User: The target is a bacterial DUF86 domain-containing protein.

Target sequence: MIDDIIINKSETIKRCIKRINEEYEDNPENLNEYRRQDSIILNIQRLCEACIDIATHIIRKKKLGVPQSSKDSFQILEDNKIIPKELSERLQGMVGFRNVAVHDYQTLNLSIVEKVVEDYIYDGIKLCKEIIKDQKEFKNL

Starting minibinder: SLEALQPAAEANLMQAYQQGVALGFPMENIEEIVRKAGHKQFRAAGVPPGDIERFVDRVLERAEEEARRQ

Predicted structure:
Amino acid sequence: MIDDIIINKSETIKRCIKRINEEYEDNPENLNEYRRQDSIILNIQRLCEACIDIATHIIRKKKLGVPQSSKDSFQILEDNKIIPKELSERLQGMVGFRNVAVHDYQTLNLSIVEKVVEDYIYDGIKLCKEIIKDQKEFKNL
Amino acid sequence: SLEALQPAAEANLMQAYQQGVALGFPMENIEEIVRKAGHKQFRAAGVPPGDIERFVDRVLERAEEEARRQ
């Protein structure tokens, strides 16, 4: 059975990706436009927060411990074989990105922002898929 | 020209590398970011792609050496 929290956070992630793509329009030069940049960065932050919420929810539900940080939440999922190492590392990088962005995103290198917009935001969808797969495999035991 | 653009380009690529490491991004993705930024930065100047790749290779090698000295 798919958890309502996972469903709701997945919808948030999809909405954030849609809004990012509407502002980015597959054109890196749009990152130089302050209004678009503000919207893009805000939605990346919201997407990352939804991913963290999914991770902390699963950790609590499966009683996997107490995360020491948002990055540690994904490490715990990796250590318990719930998500693969590559996805864990990429999500932890996105947490690092979010930590800087909430204080002053103007210090973020635009080449990093471009990579996040073009690639890393879709790791939120990959996370949802891995969590759904894990819940189905656990049920079959 | 490549000589006129090198100091600013190197500084930008080094900053992208250092920030990627500080944020905790996987090293293969940091390399991808730096290479793409290098090509983007020299594209308008008409620098041949092979020259850009050699320049980026040198920057990445320097960045990795500086990281190891820590």

Model: All structures and outcomes here come from a structure prediction model and are untested by experiment.

User: What does N12H+N29D do to the binder?

Model: N12 grazes the target's N109, while N29 hydrogen-bonds to the target's R90 and Y120 and rests against K115 and Y120. Predicted affinity increases greatly, making this the running best. H12 hydrogen-bonds to the target's N109 and S111, and D29 keeps the Y120 bond while forming salt bridges with R90 and K115. An acid plausibly suits those basic neighbours, but either mutation could drive the gain.

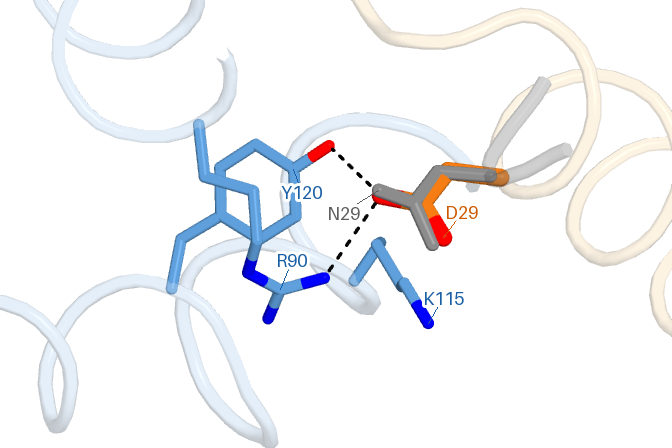
N29D beside the target's R90, K115 and Y120, with the old side chain gray, the new one orange and target residues blue. Here and below, any dashes link polar atoms that lie close in one sampled model; the text follows the consensus of the predictions, so the two can differ.

User: What about G20A+E32K?

Model: G20 brushes the target's I112, and E32 forms a salt bridge with its K115. The design is far inferior by the score, so both mutations are dropped. A20 adds little, K32 loses the bridge, and the binder's H12 loses its bond to the target's S111. Facing lysine with lysine is probably unfavorable.

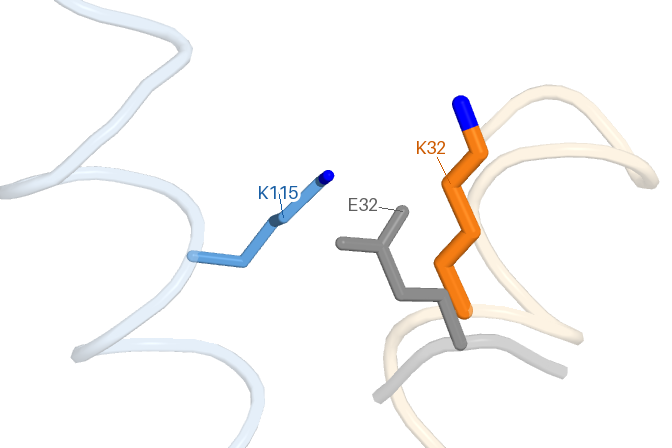
E32K with the target's K115.

User: And A16N+L23W?

Model: A16 lightly touches the target's N109 and I112. L23 lies against the target's G96, F97 and V100, with a backbone hydrogen bond to K71. The predicted effect is strongly negative, and neither mutation stays. The model cannot place this binder reliably, so crowding by the larger side chains is only a guess.

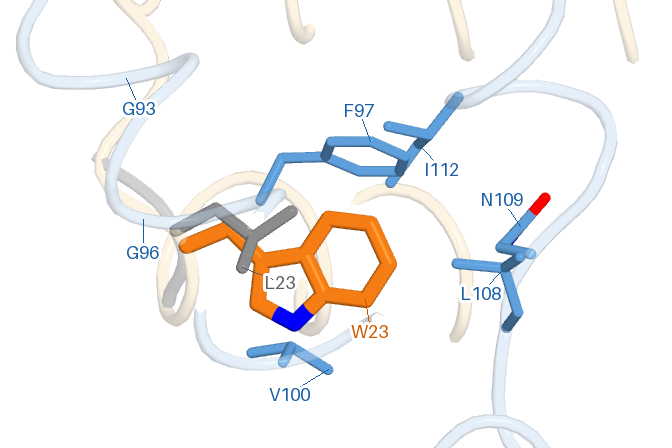
L23W near the target's G96, F97 and V100.

User: How does E32M+K40I fare?

Model: On the binder's second helix, E32 pairs with the target's K115 and K40 with its E114. Predicted affinity decreases, leaving the running best unchanged. Both uncharged replacements only skim their former partners, so the lost salt bridges are the likely cost.

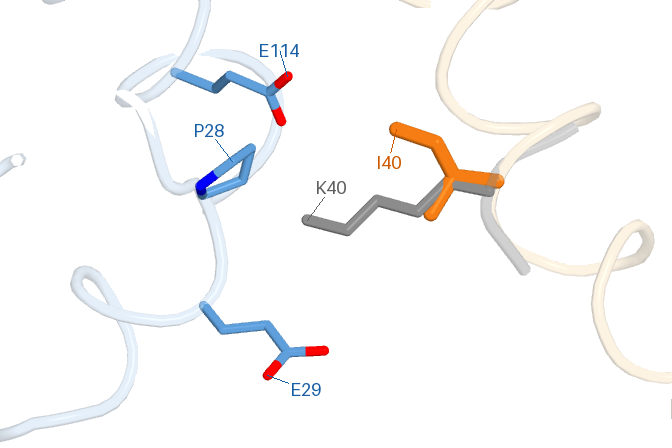
K40I with the target's P28, E29 and E114.

User: What happens with L23I+I33D?

Model: L23 covers the target's G96, F97 and V100, and I33 sits against its S111, I112 and K115. By the score this is far inferior, and it is set aside. I23 trades the target's V100 for I112. D33 loses S111 and I112 and forms a bridge to K115, while the binder's E32 loses its own. Charge may be a poor substitute for nonpolar packing here.

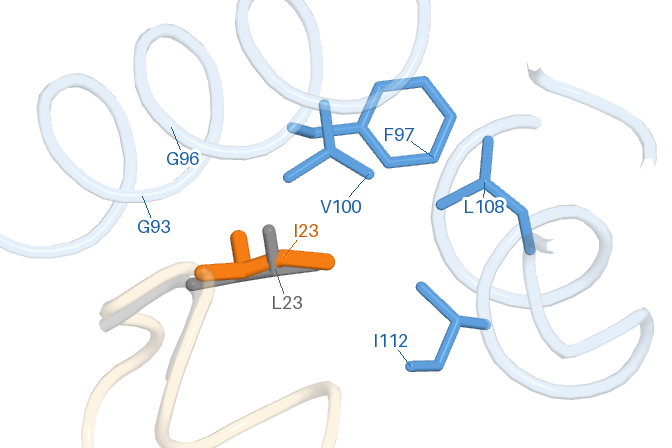
L23I near the target's G96, F97, V100 and I112.

User: What about Q15N+A67V?

Model: Q15 hydrogen-bonds to the target's N109, while A67, in the third helix, makes no lasting target contact. The predicted effect is positive, and this becomes the running best. The shorter N15 keeps the bond, V67 stays off the interface, and the binder's D29 loses its bridge to the target's R90. These contacts do not explain the gain.

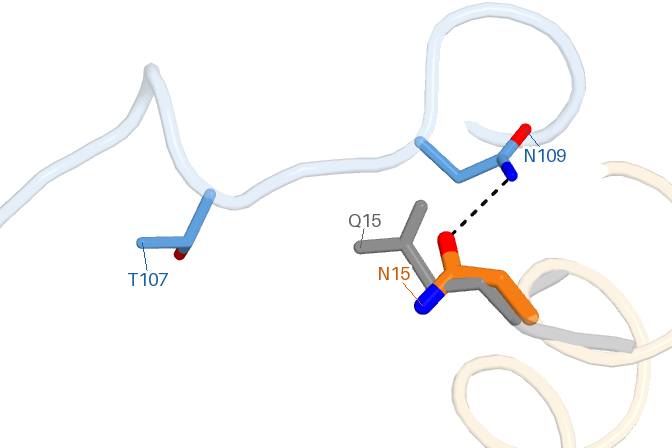
Q15N with the target's T107 and N109.

User: And A16M+D29F?

Model: A16 has only glancing contact, while D29 rests on the target's K115 and Y120 and hydrogen-bonds to the latter. Predicted affinity decreases sharply, so both are discarded. F29 contacts the target's I112, K115 and Y120 but cannot keep the hydrogen bond. M16 presses on the target's N109 and S111, and the binder's H12 and N15 lose their bonds there, suggesting that added bulk displaces them.

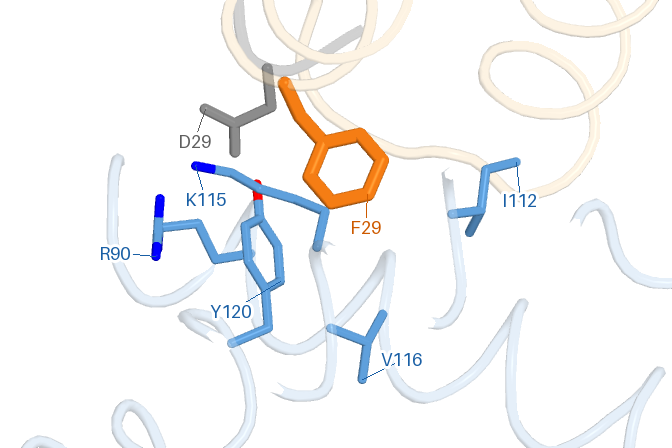
D29F among the target's I112, K115 and Y120.

User: What does A16V+Q19R do?

Model: A16 skims the target's N109 and I112. Q19 hydrogen-bonds to the target's backbone at T107 and N109 and lies against L108. The predicted effect is strongly negative, and the running best stands. R19 merely rests on the target's T107, V16 meets S111, and the binder's H12 again loses its bonds. This stretch seems to suit an amide at 19 and little bulk at 16.

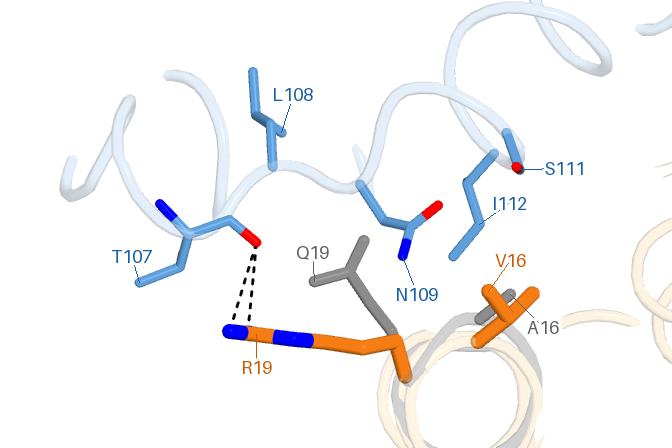
Q19R and A16V along the target's T107, L108, N109, S111 and I112.

User: How about L23R+P26L?

Model: L23 occupies the target's nonpolar patch around F97, and P26, in the binder's loop, leans on the target's E89 and R90. The design is far inferior by the score and is not kept. No dependable binding arrangement emerges. Charge on that patch or an altered loop could be responsible, though no contacts are available to confirm it.

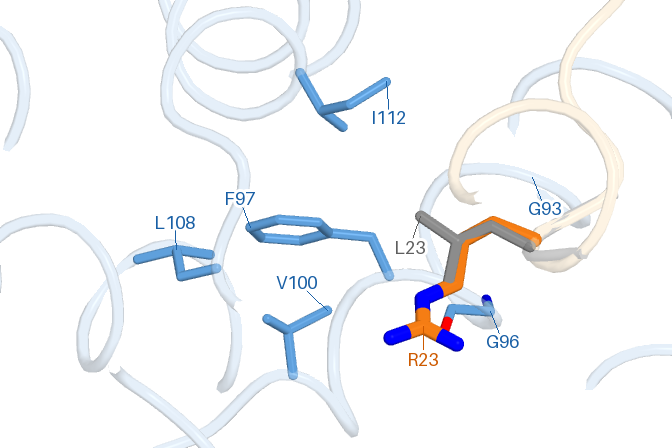
L23R near the target's G96, F97 and V100.

User: And N15L+P26V?

Model: N15 hydrogen-bonds to the target's N109, and P26 touches its E89 and R90. Predicted affinity decreases, so neither carries forward. L15 loses steady contact, V26 retains only the target's E89, and the binder's H12 and L23 lose backbone hydrogen bonds. Leucine's inability to replace the amide's bond probably contributes.

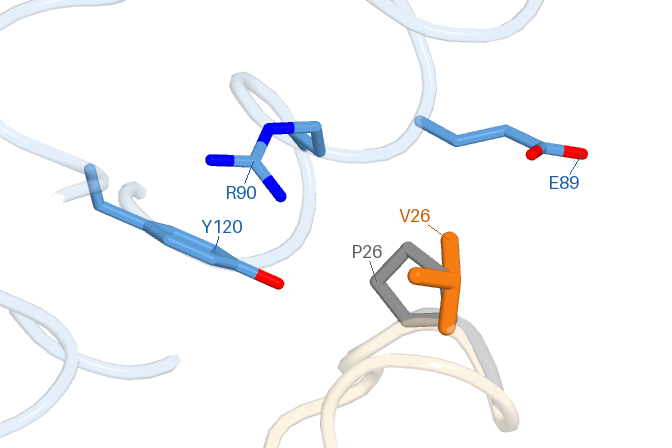
P26V with the target's E89, R90 and Y120.

User: What comes of P26G+I33W?

Model: P26 rests on the target's E89 and R90, and I33 on its S111, I112 and K115. This has a large negative predicted effect and is dropped. G26 hardly reaches the target, W33 exchanges the target's S111 for Y120, and the binder's F25 shifts off the target's I112 and V116. Glycine may loosen the loop, and tryptophan may be too bulky.

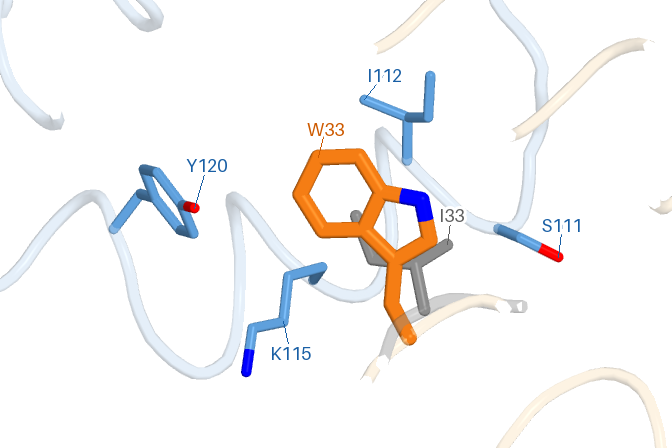
I33W among the target's S111, I112, K115 and Y120.

User: What about I33M+K40R?

Model: I33 contacts the target's S111, I112 and K115, while K40 pairs with its E114. The result is inferior by the score, so the running best holds. M33 keeps the same partners, and R40 keeps the bridge while also touching the target's P28. The contacts offer no clear reason for the decline.

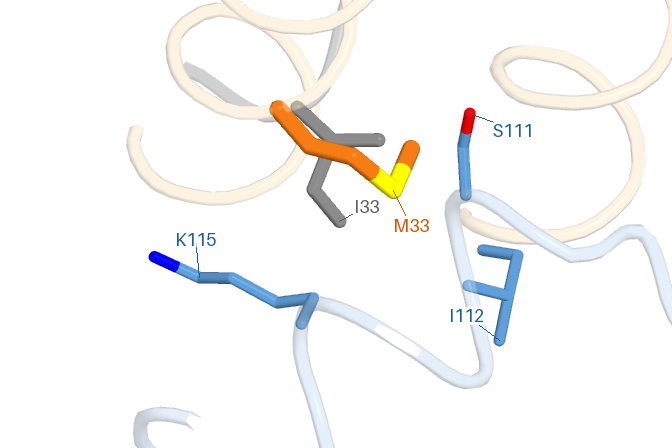
I33M with the target's S111, I112 and K115.

User: And P7A+L23M?

Model: P7, in the first helix, has no steady target contact, while L23 covers the target's G96, F97 and V100. Predicted affinity increases, giving a new running best. M23 keeps those contacts and the backbone bond to the target's K71, and also reaches I112. The binder's F25 moves from the target's I112 and V116 toward M94 and F97. Flexible methionine may fit well, or A7, still off the interface, may steady the helix.

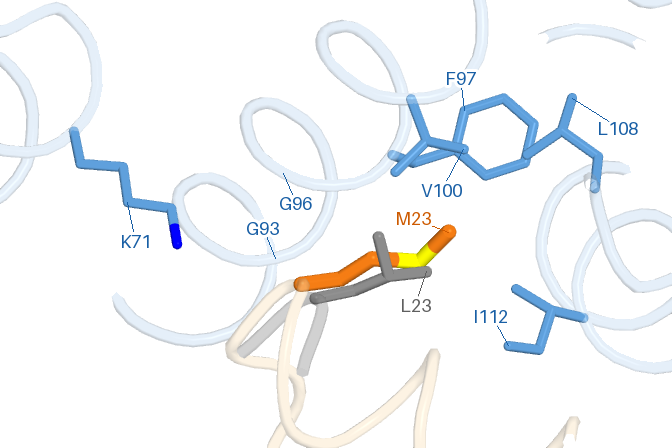
L23M near the target's K71, G96, F97, V100 and I112.

User: What does M23L+P26R do?

Model: M23 spans the target's G96, F97, V100 and I112, and P26 meets its E89 and R90. Predicted affinity is essentially unchanged, so the running best remains. L23 makes the same contacts, suggesting that methionine is not essential. R26 forms salt bridges with the target's E86 and E89, perhaps offset by repulsion from nearby R90.

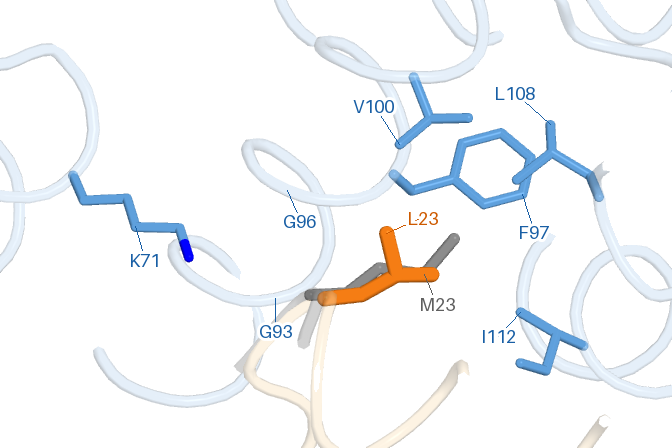
M23L near the target's K71, G96, F97, V100 and I112.

User: How does N15V+K36M fare?

Model: N15 hydrogen-bonds to the target's N109, and K36 bridges to its E114 and E118. The predicted effect is negative, and both are discarded. V15 only grazes the target's N109, and M36 has no lasting contact. Losing these polar pairings probably explains the decline.

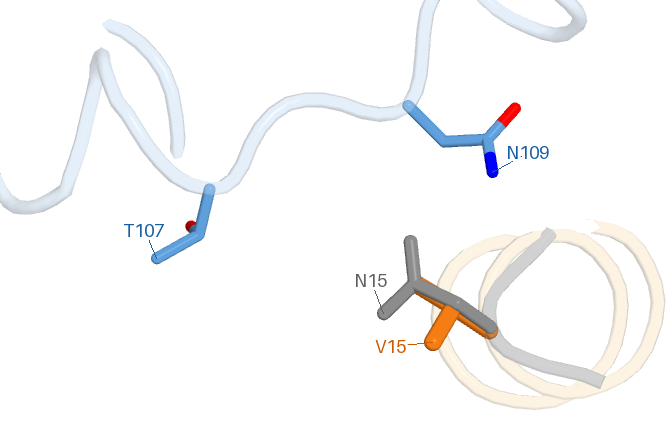
N15V with the target's T107 and N109.

User: And A16I+M23E?

Model: A16 brushes the target's N109 and I112, while M23 lies on its nonpolar patch. Predicted affinity decreases greatly, and neither is kept. E23 loses the target's I112 and places charge against F97 and V100. I16 meets the target's S111, and the binder's H12 loses its bonds to N109 and S111. Both burying an acid and crowding at 16 are plausible costs.

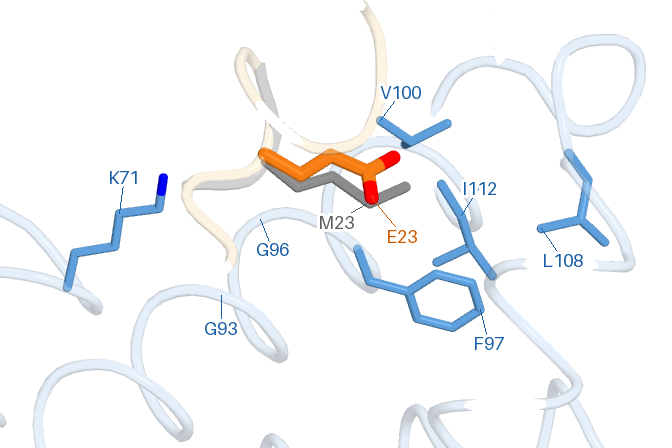
M23E near the target's K71, G96, F97, V100 and I112.

User: Which design is best overall, and what does this target want?

Model: The best carries P7A+N12H+Q15N+L23M+N29D+A67V. It is far superior to the start by the score, with a confidently predicted interface.

Final sequence: SLEALQAAAEAHLMNAYQQGVAMGFPMEDIEEIVRKAGHKQFRAAGVPPGDIERFVDRVLERAEEEVRRQ

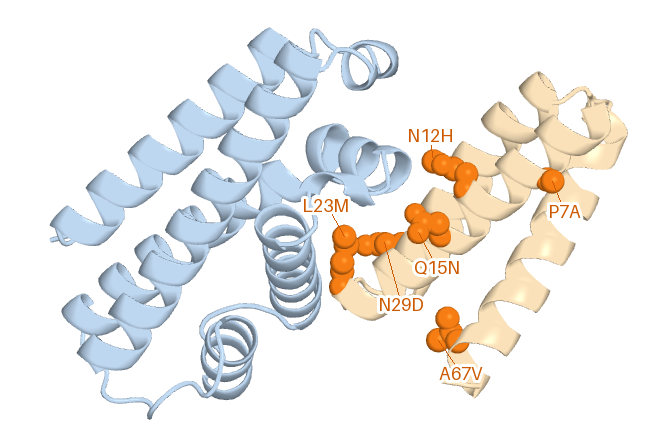
The final complex, with the target pale blue, the binder pale orange and side chains that differ from the start as orange spheres.

The predictions favor hydrogen-bonding side chains at binder positions 12, 15 and 19, here H, N and Q, along the target's T107 to S111. The nonpolar core uses the binder's M23 or L23 on the target's G96, F97, V100 and I112, with F25 on G93, M94, F97 and Y120, and I33 on S111, I112 and K115. The binder's P26 rests on the target's E89 and R90, where arginine also appears tolerable.

Around that core, they favor the binder's D29 bonding to the target's Y120, E32 facing the target's K115, and K36 facing its E114 and E118. The binder's K40 also finds an acid, the target's E29 in the final model and E114 earlier.

They disfavor anything larger than alanine at binder position 16, charge or tryptophan at 23 and 33, and removing the hydrogen-bonding groups at 15 and 29 or the charges at 32, 36 and 40. Because the mutations come in pairs, each single-position preference remains an inference.